The target is a ParB/Sulfiredoxin domain-containing protein, or possibly one domain of it: MIEITAELIKDFLNDIDIKLVSTHNRLSLPVIKRIYKKMKYGIKFDEIKICDHLVIDGHHRYLSSLLAQIEIGTIKTLKTSATKEYKWDEVEFDENDWDTNHKIQYLNEKDAAYNELDVEIVNRIISE

The starting binder is a nanobody of 125 residues: QVQLVESGGGSVQAGGSLRLSCAASGRTDDFRLSAWFRQAPGKERENVAVIFREIEFTYYAESVKGRFTISRDNAKNTVYLQMNSLKPEDTAVYYCAALPPGGWFSLKSSHYHYWGQGTQVTVSS

Predicted complex (target, then binder):
């Protein structure tokens, strides 16, 4: 399991032919790491939402899927006139965890249900 | 062309031990997950244990936790199930199963693509 840092993410993204671009200029590094870990342990996630080449929803899941080298599904959605486009090298990776402990547990339960697994399995994966 | 072959089954008295092996042949270098399932007469096939090929993570059904150990030898493309403190309730046909690359963590037999033919384990009281 690789250690994920902001520097690693930027180096990785420079080395691949990434197809989609961000509509957010900040993402949470701890959220990316947690989703990445779940993906490496075989936890399936729902589709991200895109418009043309833009990620509209699911930015953390998209980056985590690229780092984990798995495919994630996409579904088309709409953008607005307020939608902004950012190259991944313009994205700041915040060291603060944007999820509270309550939110983390809620997401573990949701992810377990989506995968038809006992939540204790997902809790154990996260504690690794 | 993938083939899984179980061995090591047999009859044993309660409290005894058996070690099952599952040898894989063909294009097996990308298996993500391997698992043991069992099926007793009149019952549905149930998961016993799961092991990842490349990650240090194992899962055990509650009924076997602490008594059974799943392990692997990637150089031999073989997965093992060490069964200790066997009980009559462990009597079943034991199957090994595997998921191809891109497979997700699952305890459902319907999600596994590759299967062995099974080996009988009988535990007498």
């Amino acid at each position: 399991m690789i250690e994920i840092t902001a520097e690693l993410i930027k180096d990785f993204l420079n080395d691949i032919d990434i197809k989609l671009v961000s509509t957010h200029n900040r993402l949470s590094l701890p959220v990316i790491k947690r989703i990445y870990k779940k993906m490496k342990y075989g936890i399936k996630f729902d589709e991200i939402k895109i418009c043309d080449h833009l990620v509209i929803d699911g930015h953390h899941r998209y980056l985590s899927s690229l780092l984990a080298q798995i495919e994630i599904g996409t579904i088309k959605t709409l953008k607005t006139s307020a939608t902004k486009e950012y190259k991944w090298d313009e994205v700041e990776f915040d060291e603060n965890d944007w999820d509270t402990n309550h939110k983390i547990q809620y997401l573990n339960e949701k992810d377990a249900a989506y995968n038809e697994l006992d939540v204790e399995i997902v809790n154990r994966i996260i504690s690794e | 062309q993938v083939q899984l072959v179980e061995s090591g089954g047999g009859s044993v008295q309660a409290g005894g031990s058996l070690r099952l092996s599952c040898a894989a042949s063909g294009r097996t270098d990308d298996f993500r997950l391997s698992a043991w399932f069992r099926q007793a007469p009149g019952k549905e096939r149930e998961n016993v244990a799961v092991i990842f090929r490349e990650i240090e993570f194992t899962y055990y059904a509650e009924s076997v936790k602490g008594r059974f150990t799943i392990s692997r030898d990637n150089a031999k493309n073989t997965v093992y199930l060490q069964m200790n403190s066997l009980k009559p309730e462990d009597t079943a046909v034991y199957y090994c199963a595997a998921l191809p690359p891109g497979g997700w963590f699952s305890l459902k037999s319907s999600h596994y693509h590759y299967w062995g033919q099974g080996t009988q384990v009988t535990v007498s009281s």

Residues are numbered sequentially along each chain, without an antibody numbering scheme. The site has two parts. One runs from the target's helical Lys40 and Tyr41 into the loop Gly42 to Lys44, with Ala68 to Glu71 alongside. The other spans Asn115 to Glu128, where a loop bearing Glu116, Leu117 and Asp118 leads into a helix presenting Glu120, Ile121, Arg124 and Ile125.

Every structure and binding outcome here is a computational prediction, not a measurement. Each candidate is compared with its parent, the best design so far. Mutations are always in the binder, and the residues they are said to contact belong to the target.

The first candidate carries R32Y and F105Y. In CDR1, Arg32 hydrogen-bonds to the backbone of target Met39 and Lys40. In CDR3, Phe105 lies against Gly42, Leu117 and Ile121 and makes a backbone hydrogen bond with Gly42. In simulations of the complex, the variant is predicted to bind far less favorably than the parent. No reliable pose emerges. Tyrosine may be a poor substitute for arginine's flexible hydrogen-bond donor, and a hydroxyl at 105 may be costly to bury among hydrocarbon side chains.

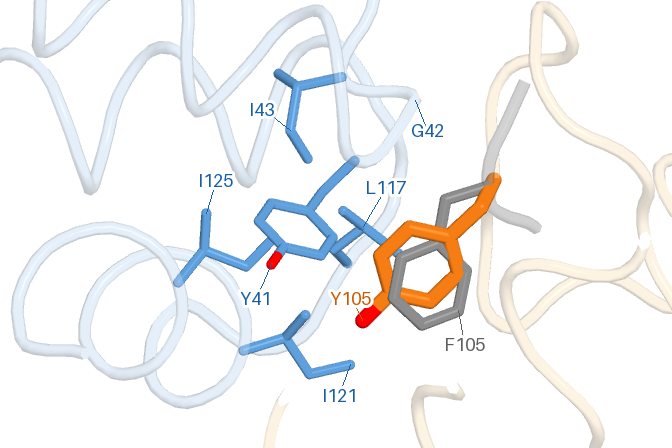
F105Y near target Gly42, Leu117 and Ile121, with the old side chain gray, the new one orange and target residues blue. Dashes in these pictures mark polar contacts in a single prediction; the text counts only contacts that most of the models share.

R32S and I55Q alter the same arginine and CDR2's Ile55, which rests on target Lys40 and Tyr41. When both are introduced, predicted binding is greatly weakened, and the binder cannot be placed with confidence. Serine is probably too short to reach the target backbone, while glutamine puts a polar amide at a nonpolar contact.

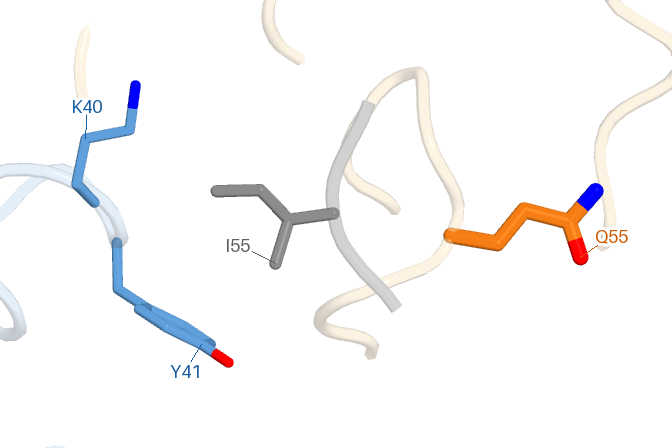
I55Q, overlaid on the parent's pose, near target Lys40 and Tyr41.

R32K, F57W and W104T touch all three binding loops. Besides Arg32, they replace Phe57, which lies on target Tyr41, Arg124 and Ile125, and Trp104, which covers Gly42 to Lys44 and Ile70. The variant is predicted to be strongly affinity-lowering. It docks differently: Trp57 meets target Leu8, Phe12, Tyr36 and Leu67, Thr104 meets Glu7 and Asp11, and Lys32 finds no lasting partner. The relocation suggests that the original fit has been disrupted.

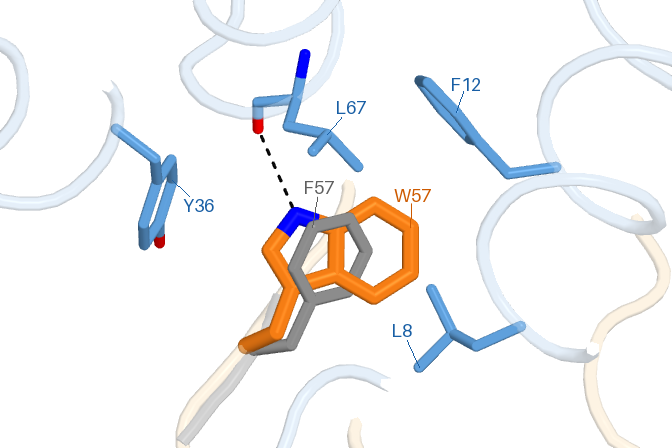
F57W near target Leu8, Phe12, Tyr36 and Leu67, with the parent overlaid on the new pose.

F57W, W104E and F105Y change the aromatic residues that cover target Tyr41, the Gly42 loop and Leu117. The variant is expected to bind much less favorably than the parent and has no dependable pose. Glutamate could in principle pair with target Lys44, but it offers little of tryptophan's flat surface, a plausible part of the loss.

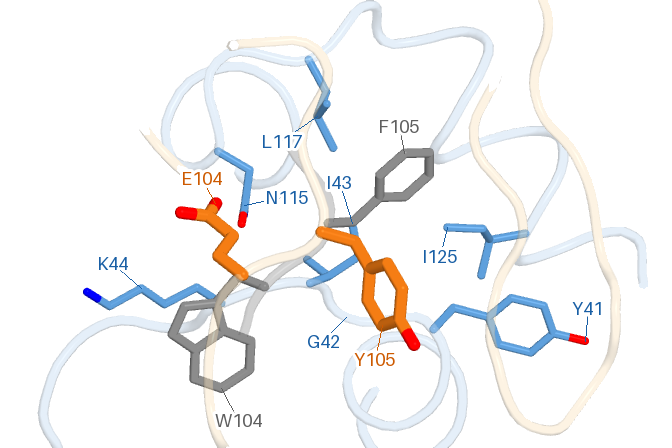
F105Y and W104E, overlaid on the parent's pose, near target Gly42, Lys44 and Leu117.

W104Y, F105L and K108A shrink both CDR3 aromatics on the Gly42 loop and replace Lys108, which forms a salt bridge with target Glu116. Together they weaken predicted binding. Tyr104 touches only Lys44, Leu105 keeps the Gly42 hydrogen bond and Leu117 but loses Ile121, and Ala108 makes no lasting contact. The combined thinning of the interface is the likely cause, so no single mutation can be blamed.

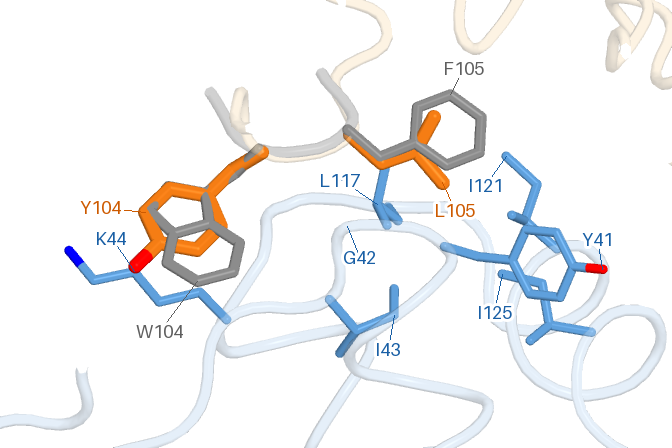
F105L and W104Y near target Gly42, Lys44, Leu117 and Ile121.

F57L and K108I put aliphatic side chains in place of the ring on target Tyr41, Arg124 and Ile125 and the lysine paired with Glu116. The pair is computed to be strongly affinity-lowering, with no convincing pose. Leucine may cover too little of the helix, and isoleucine cannot form the salt bridge.

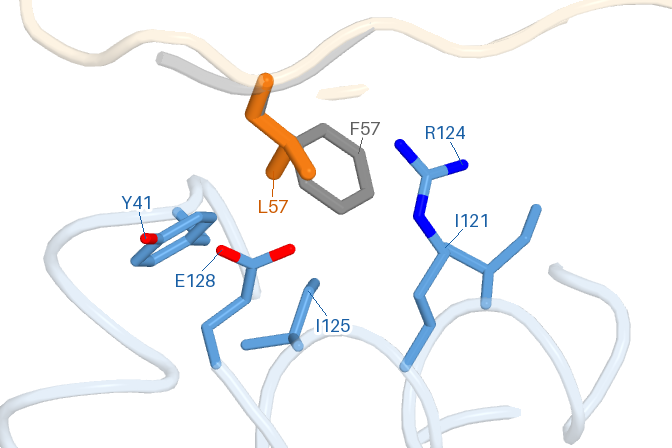
F57L, overlaid on the parent's pose, near target Tyr41, Arg124 and Ile125.

F52L replaces another ring on target Tyr41, accompanied by W104E and F105Y on the Gly42 loop. In simulation this candidate is predicted to bind far less favorably than the parent and settles into no clear pose. Both candidates containing Glu104 and Tyr105 fare badly, which casts suspicion on that pair and reveals little about position 52.

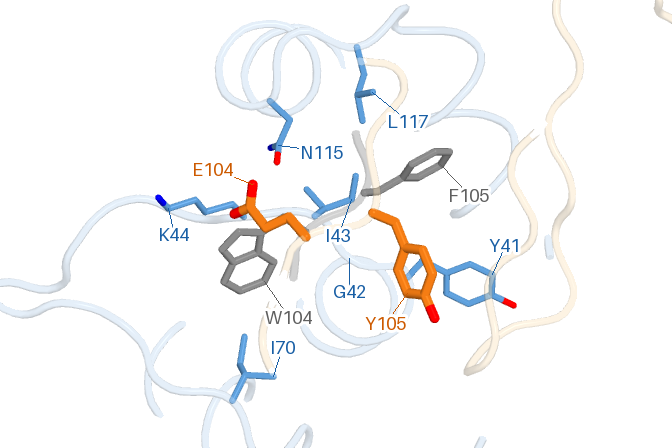
F105Y and W104E, overlaid on the parent's pose, near target Gly42, Lys44 and Ile70.

I55F, Y59R and L107E alter residues resting on target Lys40 and Tyr41, on Ile121, and on Leu117, respectively. With these mutations, modelled binding is sharply weakened and the pose is uncertain. Two hydrophobic contacts receive charges, and Glu107 might also be repelled by target Glu116.

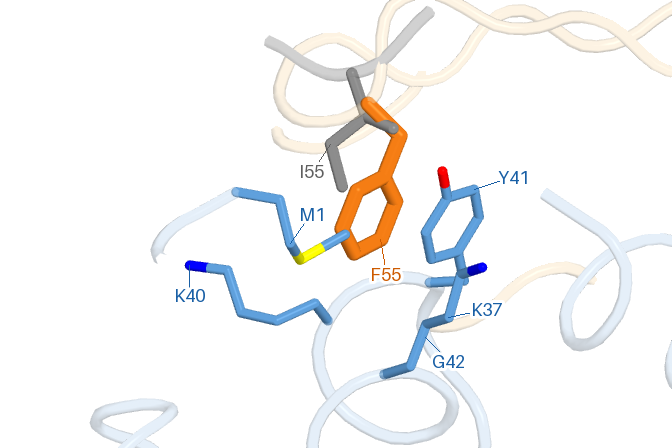
I55F, overlaid on the parent's pose, near target Lys40 and Tyr41.

T58D and Y59F change neighbors in CDR2. Thr58 hydrogen-bonds through its backbone to target Arg124, and Tyr59 leans on Ile121. The variant is predicted to be strongly affinity-lowering, without a trustworthy pose. The parent's contacts do not explain this, since both could in principle survive. An added acid near target Glu120 or the missing hydroxyl may matter.

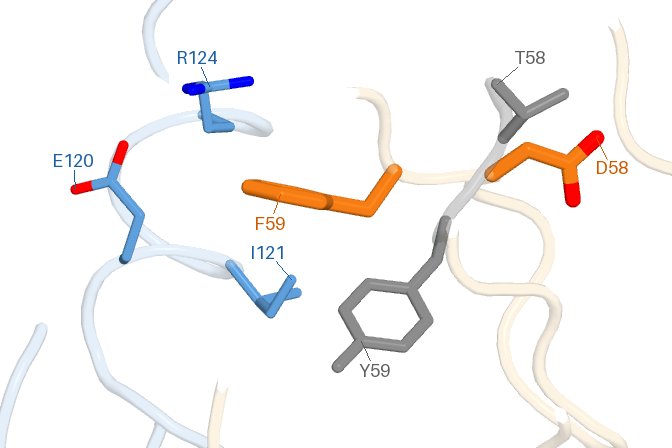
Y59F and T58D near target Glu120, Ile121 and Arg124.

G102R and W104Y give a side chain to Gly102, which has no lasting target contact, and reduce the ring covering Gly42 to Lys44 and Ile70. In simulations, the variant is predicted to bind more favorably than the parent, and it becomes the new parent. Arg102 forms a salt bridge with target Glu71, while Tyr104 stays on Gly42 and Lys44. Reaching an unused acid at the rim plausibly outweighs the smaller ring's reduced coverage, although the mutations are not tested separately.

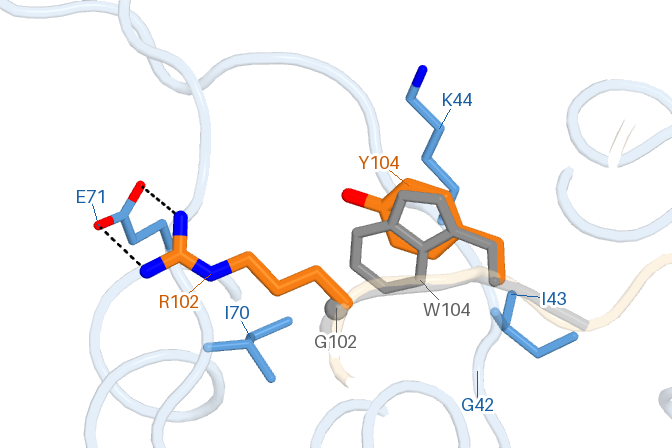
W104Y and G102R near target Gly42, Lys44, Ile70 and Glu71.

D30N, F57Y and F105L come next. Asp30 has no regular partner, Phe57 now touches target Tyr41, Arg124, Ile125 and Glu128, and Phe105 sits on Gly42, Leu117 and Ile121. When they are introduced, predicted binding improves, and all three are carried forward. The pose shifts. Tyr57 moves onto Glu120 and Ile121, Leu105 retains Gly42 and Leu117, and Asn30 stays free.

The binder's Phe52 picks up Ile121 and Ile125, and its Arg32 lies against Tyr41, while the hydrogen bonds to Met39 and from Thr58 disappear. Leu105 also appeared in a candidate that fared worse, so the benefit probably depends on this wider repacking.

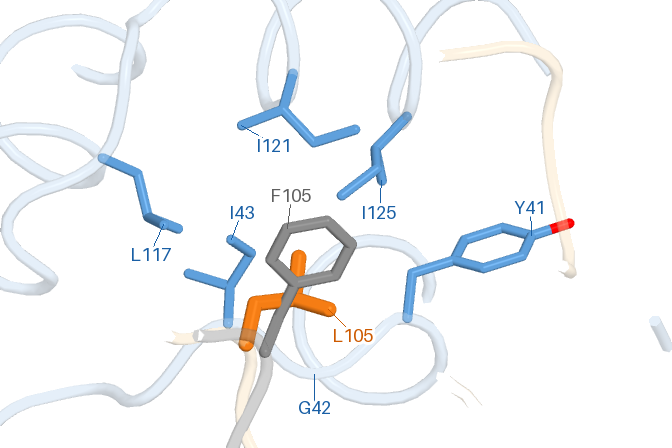
F105L near target Gly42, Leu117 and Ile121.

F52Y, I55V and L105V are chemically modest changes. Phe52 and Ile55 share target Tyr41, Ile121 and Ile125, with Ile55 extending to Arg124 and Glu128, and Leu105 touches Gly42 and Leu117. The variant is computed to be strongly affinity-lowering, and no credible pose is found. The shorter valines may leave gaps, while tyrosine brings a hydroxyl into a largely hydrophobic cluster.

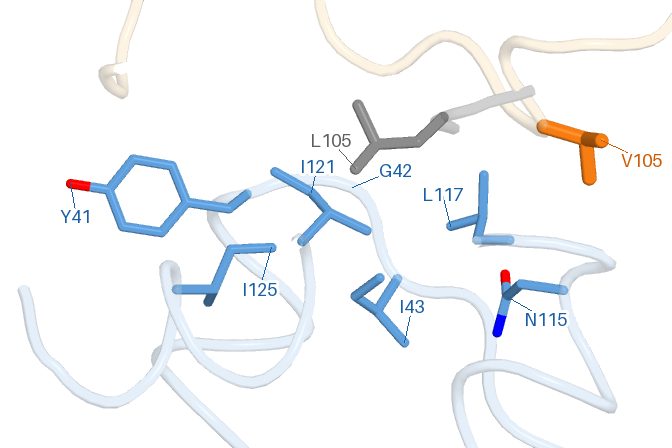
L105V, overlaid on the parent's pose, near target Gly42 and Leu117.

I55M and P100S change the isoleucine between target Tyr41 and the Arg124 helix, and a CDR3 proline with no persistent contact. The variant is predicted to bind less favorably than the parent. Met55 keeps Tyr41, Ile125 and Glu128 but loses Ile121 and Arg124, and the binder's Phe52 slips off Tyr41 and Ile125. Ser100 remains free. Methionine may fill the space less snugly, or losing proline may loosen CDR3, and a new hydrogen bond from Tyr57 to target Glu120 does not make up the difference.

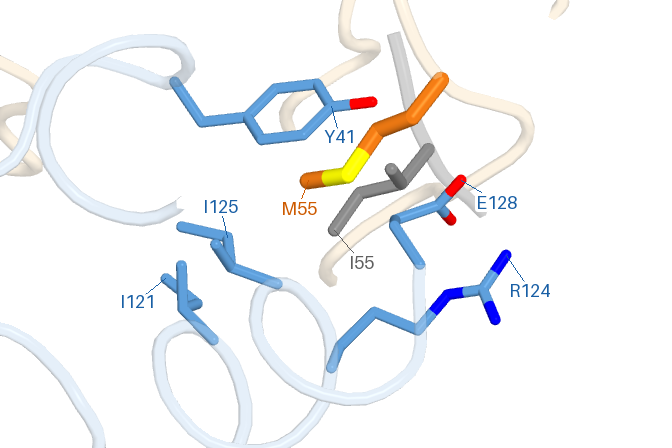
I55M near target Tyr41, Ile121, Arg124, Ile125 and Glu128.

R32D, S106L and L107V alter the arginine held against target Tyr41 and the Lys40 backbone, plus two residues that only graze the Glu116 and Leu117 loop. Their introduction greatly weakens predicted binding and leaves the pose unresolved. Aspartate cannot donate a hydrogen bond to a backbone carbonyl and would probably repel it, though the CDR3 mutations may contribute.

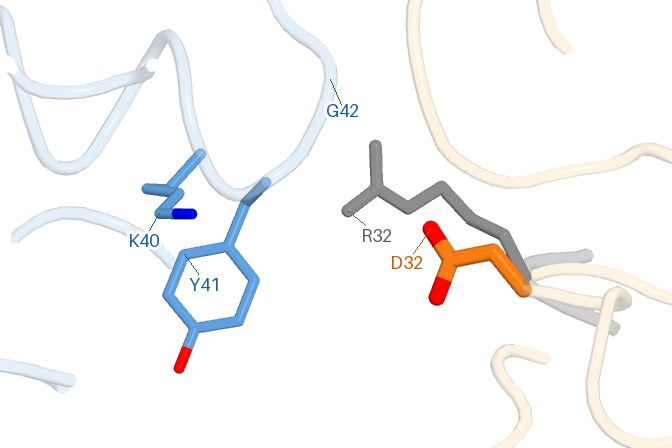
R32D, overlaid on the parent's pose, near target Lys40 and Tyr41.

Y57V and Y104N replace the tyrosines lying on target Glu120 and Ile121 and on Gly42 to Lys44. The candidate is predicted to be strongly affinity-lowering, with no reliable placement. Each part of the site loses a broad ring, and neither small replacement seems able to cover the same surface.

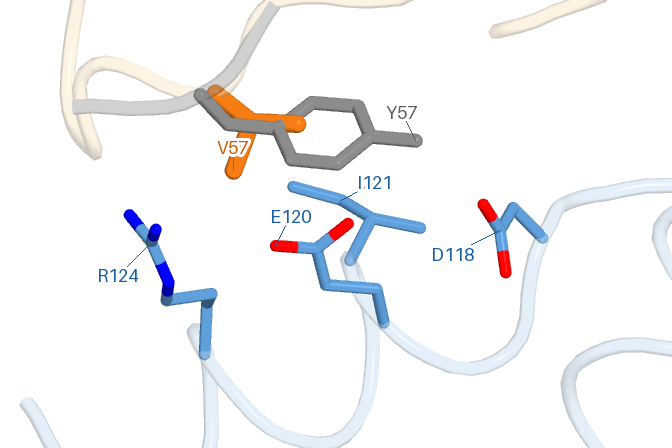
Y57V, overlaid on the parent's pose, near target Glu120 and Ile121.

I55P and Y57E change the CDR2 residues that span target Tyr41 and the helix from Glu120 to Glu128. In simulation the variant is expected to bind far less favorably than the parent. The pose shifts, leaving Pro55 on target Met1, Lys40 and Tyr41, and Glu57 on Tyr41, close to the like-charged Glu128. Lost helix packing and charge repulsion are both likely penalties.

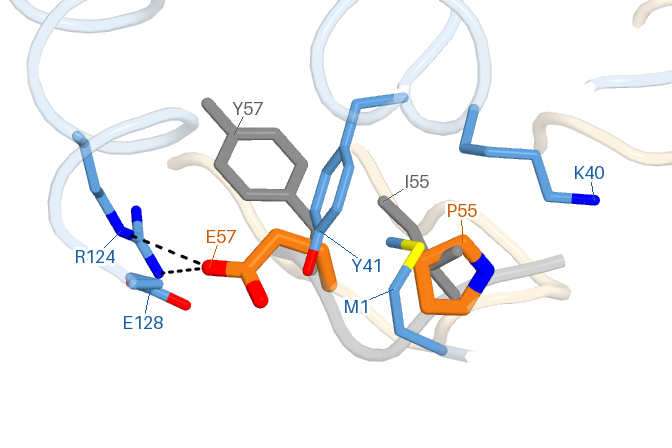
I55P and Y57E near target Met1, Lys40, Tyr41 and Glu128, with the parent overlaid on the new pose.

R32K and E56L replace the arginine on target Lys40 and Tyr41 and a glutamate whose backbone hydrogen-bonds to Arg124. When they enter the parent, computed binding is greatly weakened. Leu56 preserves its backbone bond, but Lys32 keeps only the Tyr41 contact and loses the bond to Lys40. This suggests that positive charge alone cannot replace arginine's reach and geometry, although removing an acid near Arg124 could also be costly.

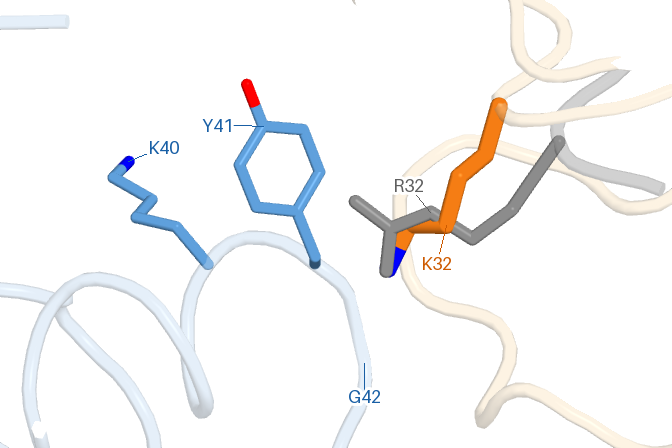
R32K near target Lys40, Tyr41 and Gly42.

F52I, L99I and K108A replace the ring on target Tyr41, Ile121 and Ile125, a leucine without lasting contact, and the lysine paired with Glu116. The variant is predicted to be affinity-enhancing and becomes the parent. Ile52 touches only Ile121, Ile99 stays free, and Ala108 rests against Glu116. Elsewhere, the binder's Tyr57 and Tyr59 gain hydrogen bonds to target Glu120 and Asp118, and the backbone bond to Arg124 passes from Glu56 to Ile55. Smaller side chains may let the loops settle into these bonds, but no mutation is isolated, and the earlier Ala108 candidate fared worse.

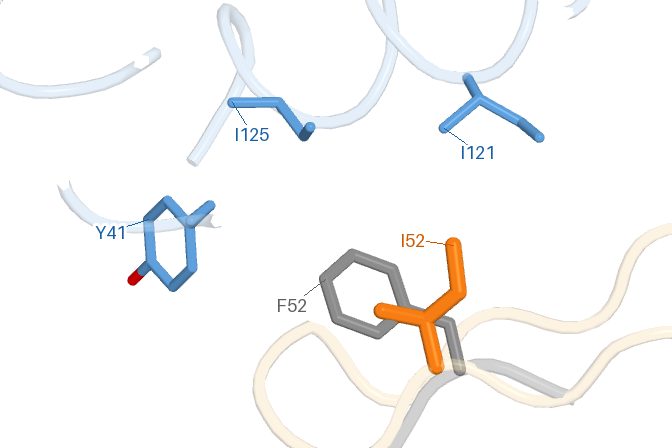
F52I near target Tyr41, Ile121 and Ile125.

This candidate is the best overall, with a confidently modelled interface and far better predicted binding than the start. It carries D30N, F52I, F57Y, L99I, G102R, W104Y, F105L and K108A: QVQLVESGGGSVQAGGSLRLSCAASGRTDNFRLSAWFRQAPGKERENVAVIIREIEYTYYAESVKGRFTISRDNAKNTVYLQMNSLKPEDTAVYYCAAIPPRGYLSLASSHYHYWGQGTQVTVSS

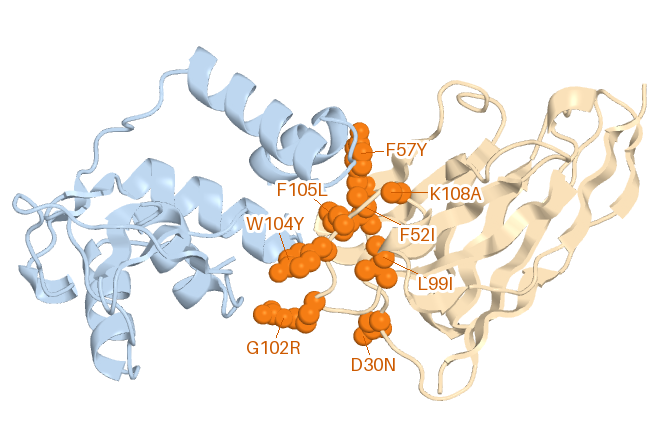
The final complex, with the target pale blue, the binder pale orange and side chains that differ from the start as orange spheres.

The predictions favor a binder that grips both parts of the site, though the paired and triple mutations make each preference an inference. On one side, arginine at binder position 32 holds the target's Lys40 backbone and Tyr41, and every candidate replacing it fares far worse. An aromatic ring at 104 covers Gly42 to Lys44, while leucine at 105 bonds through its backbone to Gly42 and packs against Tyr41 and Leu117. Arginine suits the rim at 102, where it finally bonds to the Gln69 backbone instead of Glu71.

On the other side, the target's Tyr41, Ile121 and Arg124 favor hydrophobic partners, supplied by isoleucines at 52 and 55, while Glu120 and Asp118 accept hydrogen bonds from tyrosines at 57 and 59. Binder Ser106 and Leu107 bond to the backbone of target Asn115 and Glu116, and the salt bridge from 108 appears dispensable in this setting. The predictions disfavor acids at 32, 57, 104 and 107, added hydroxyls at 52 and 105, and small replacements for the rings at 57 and 104.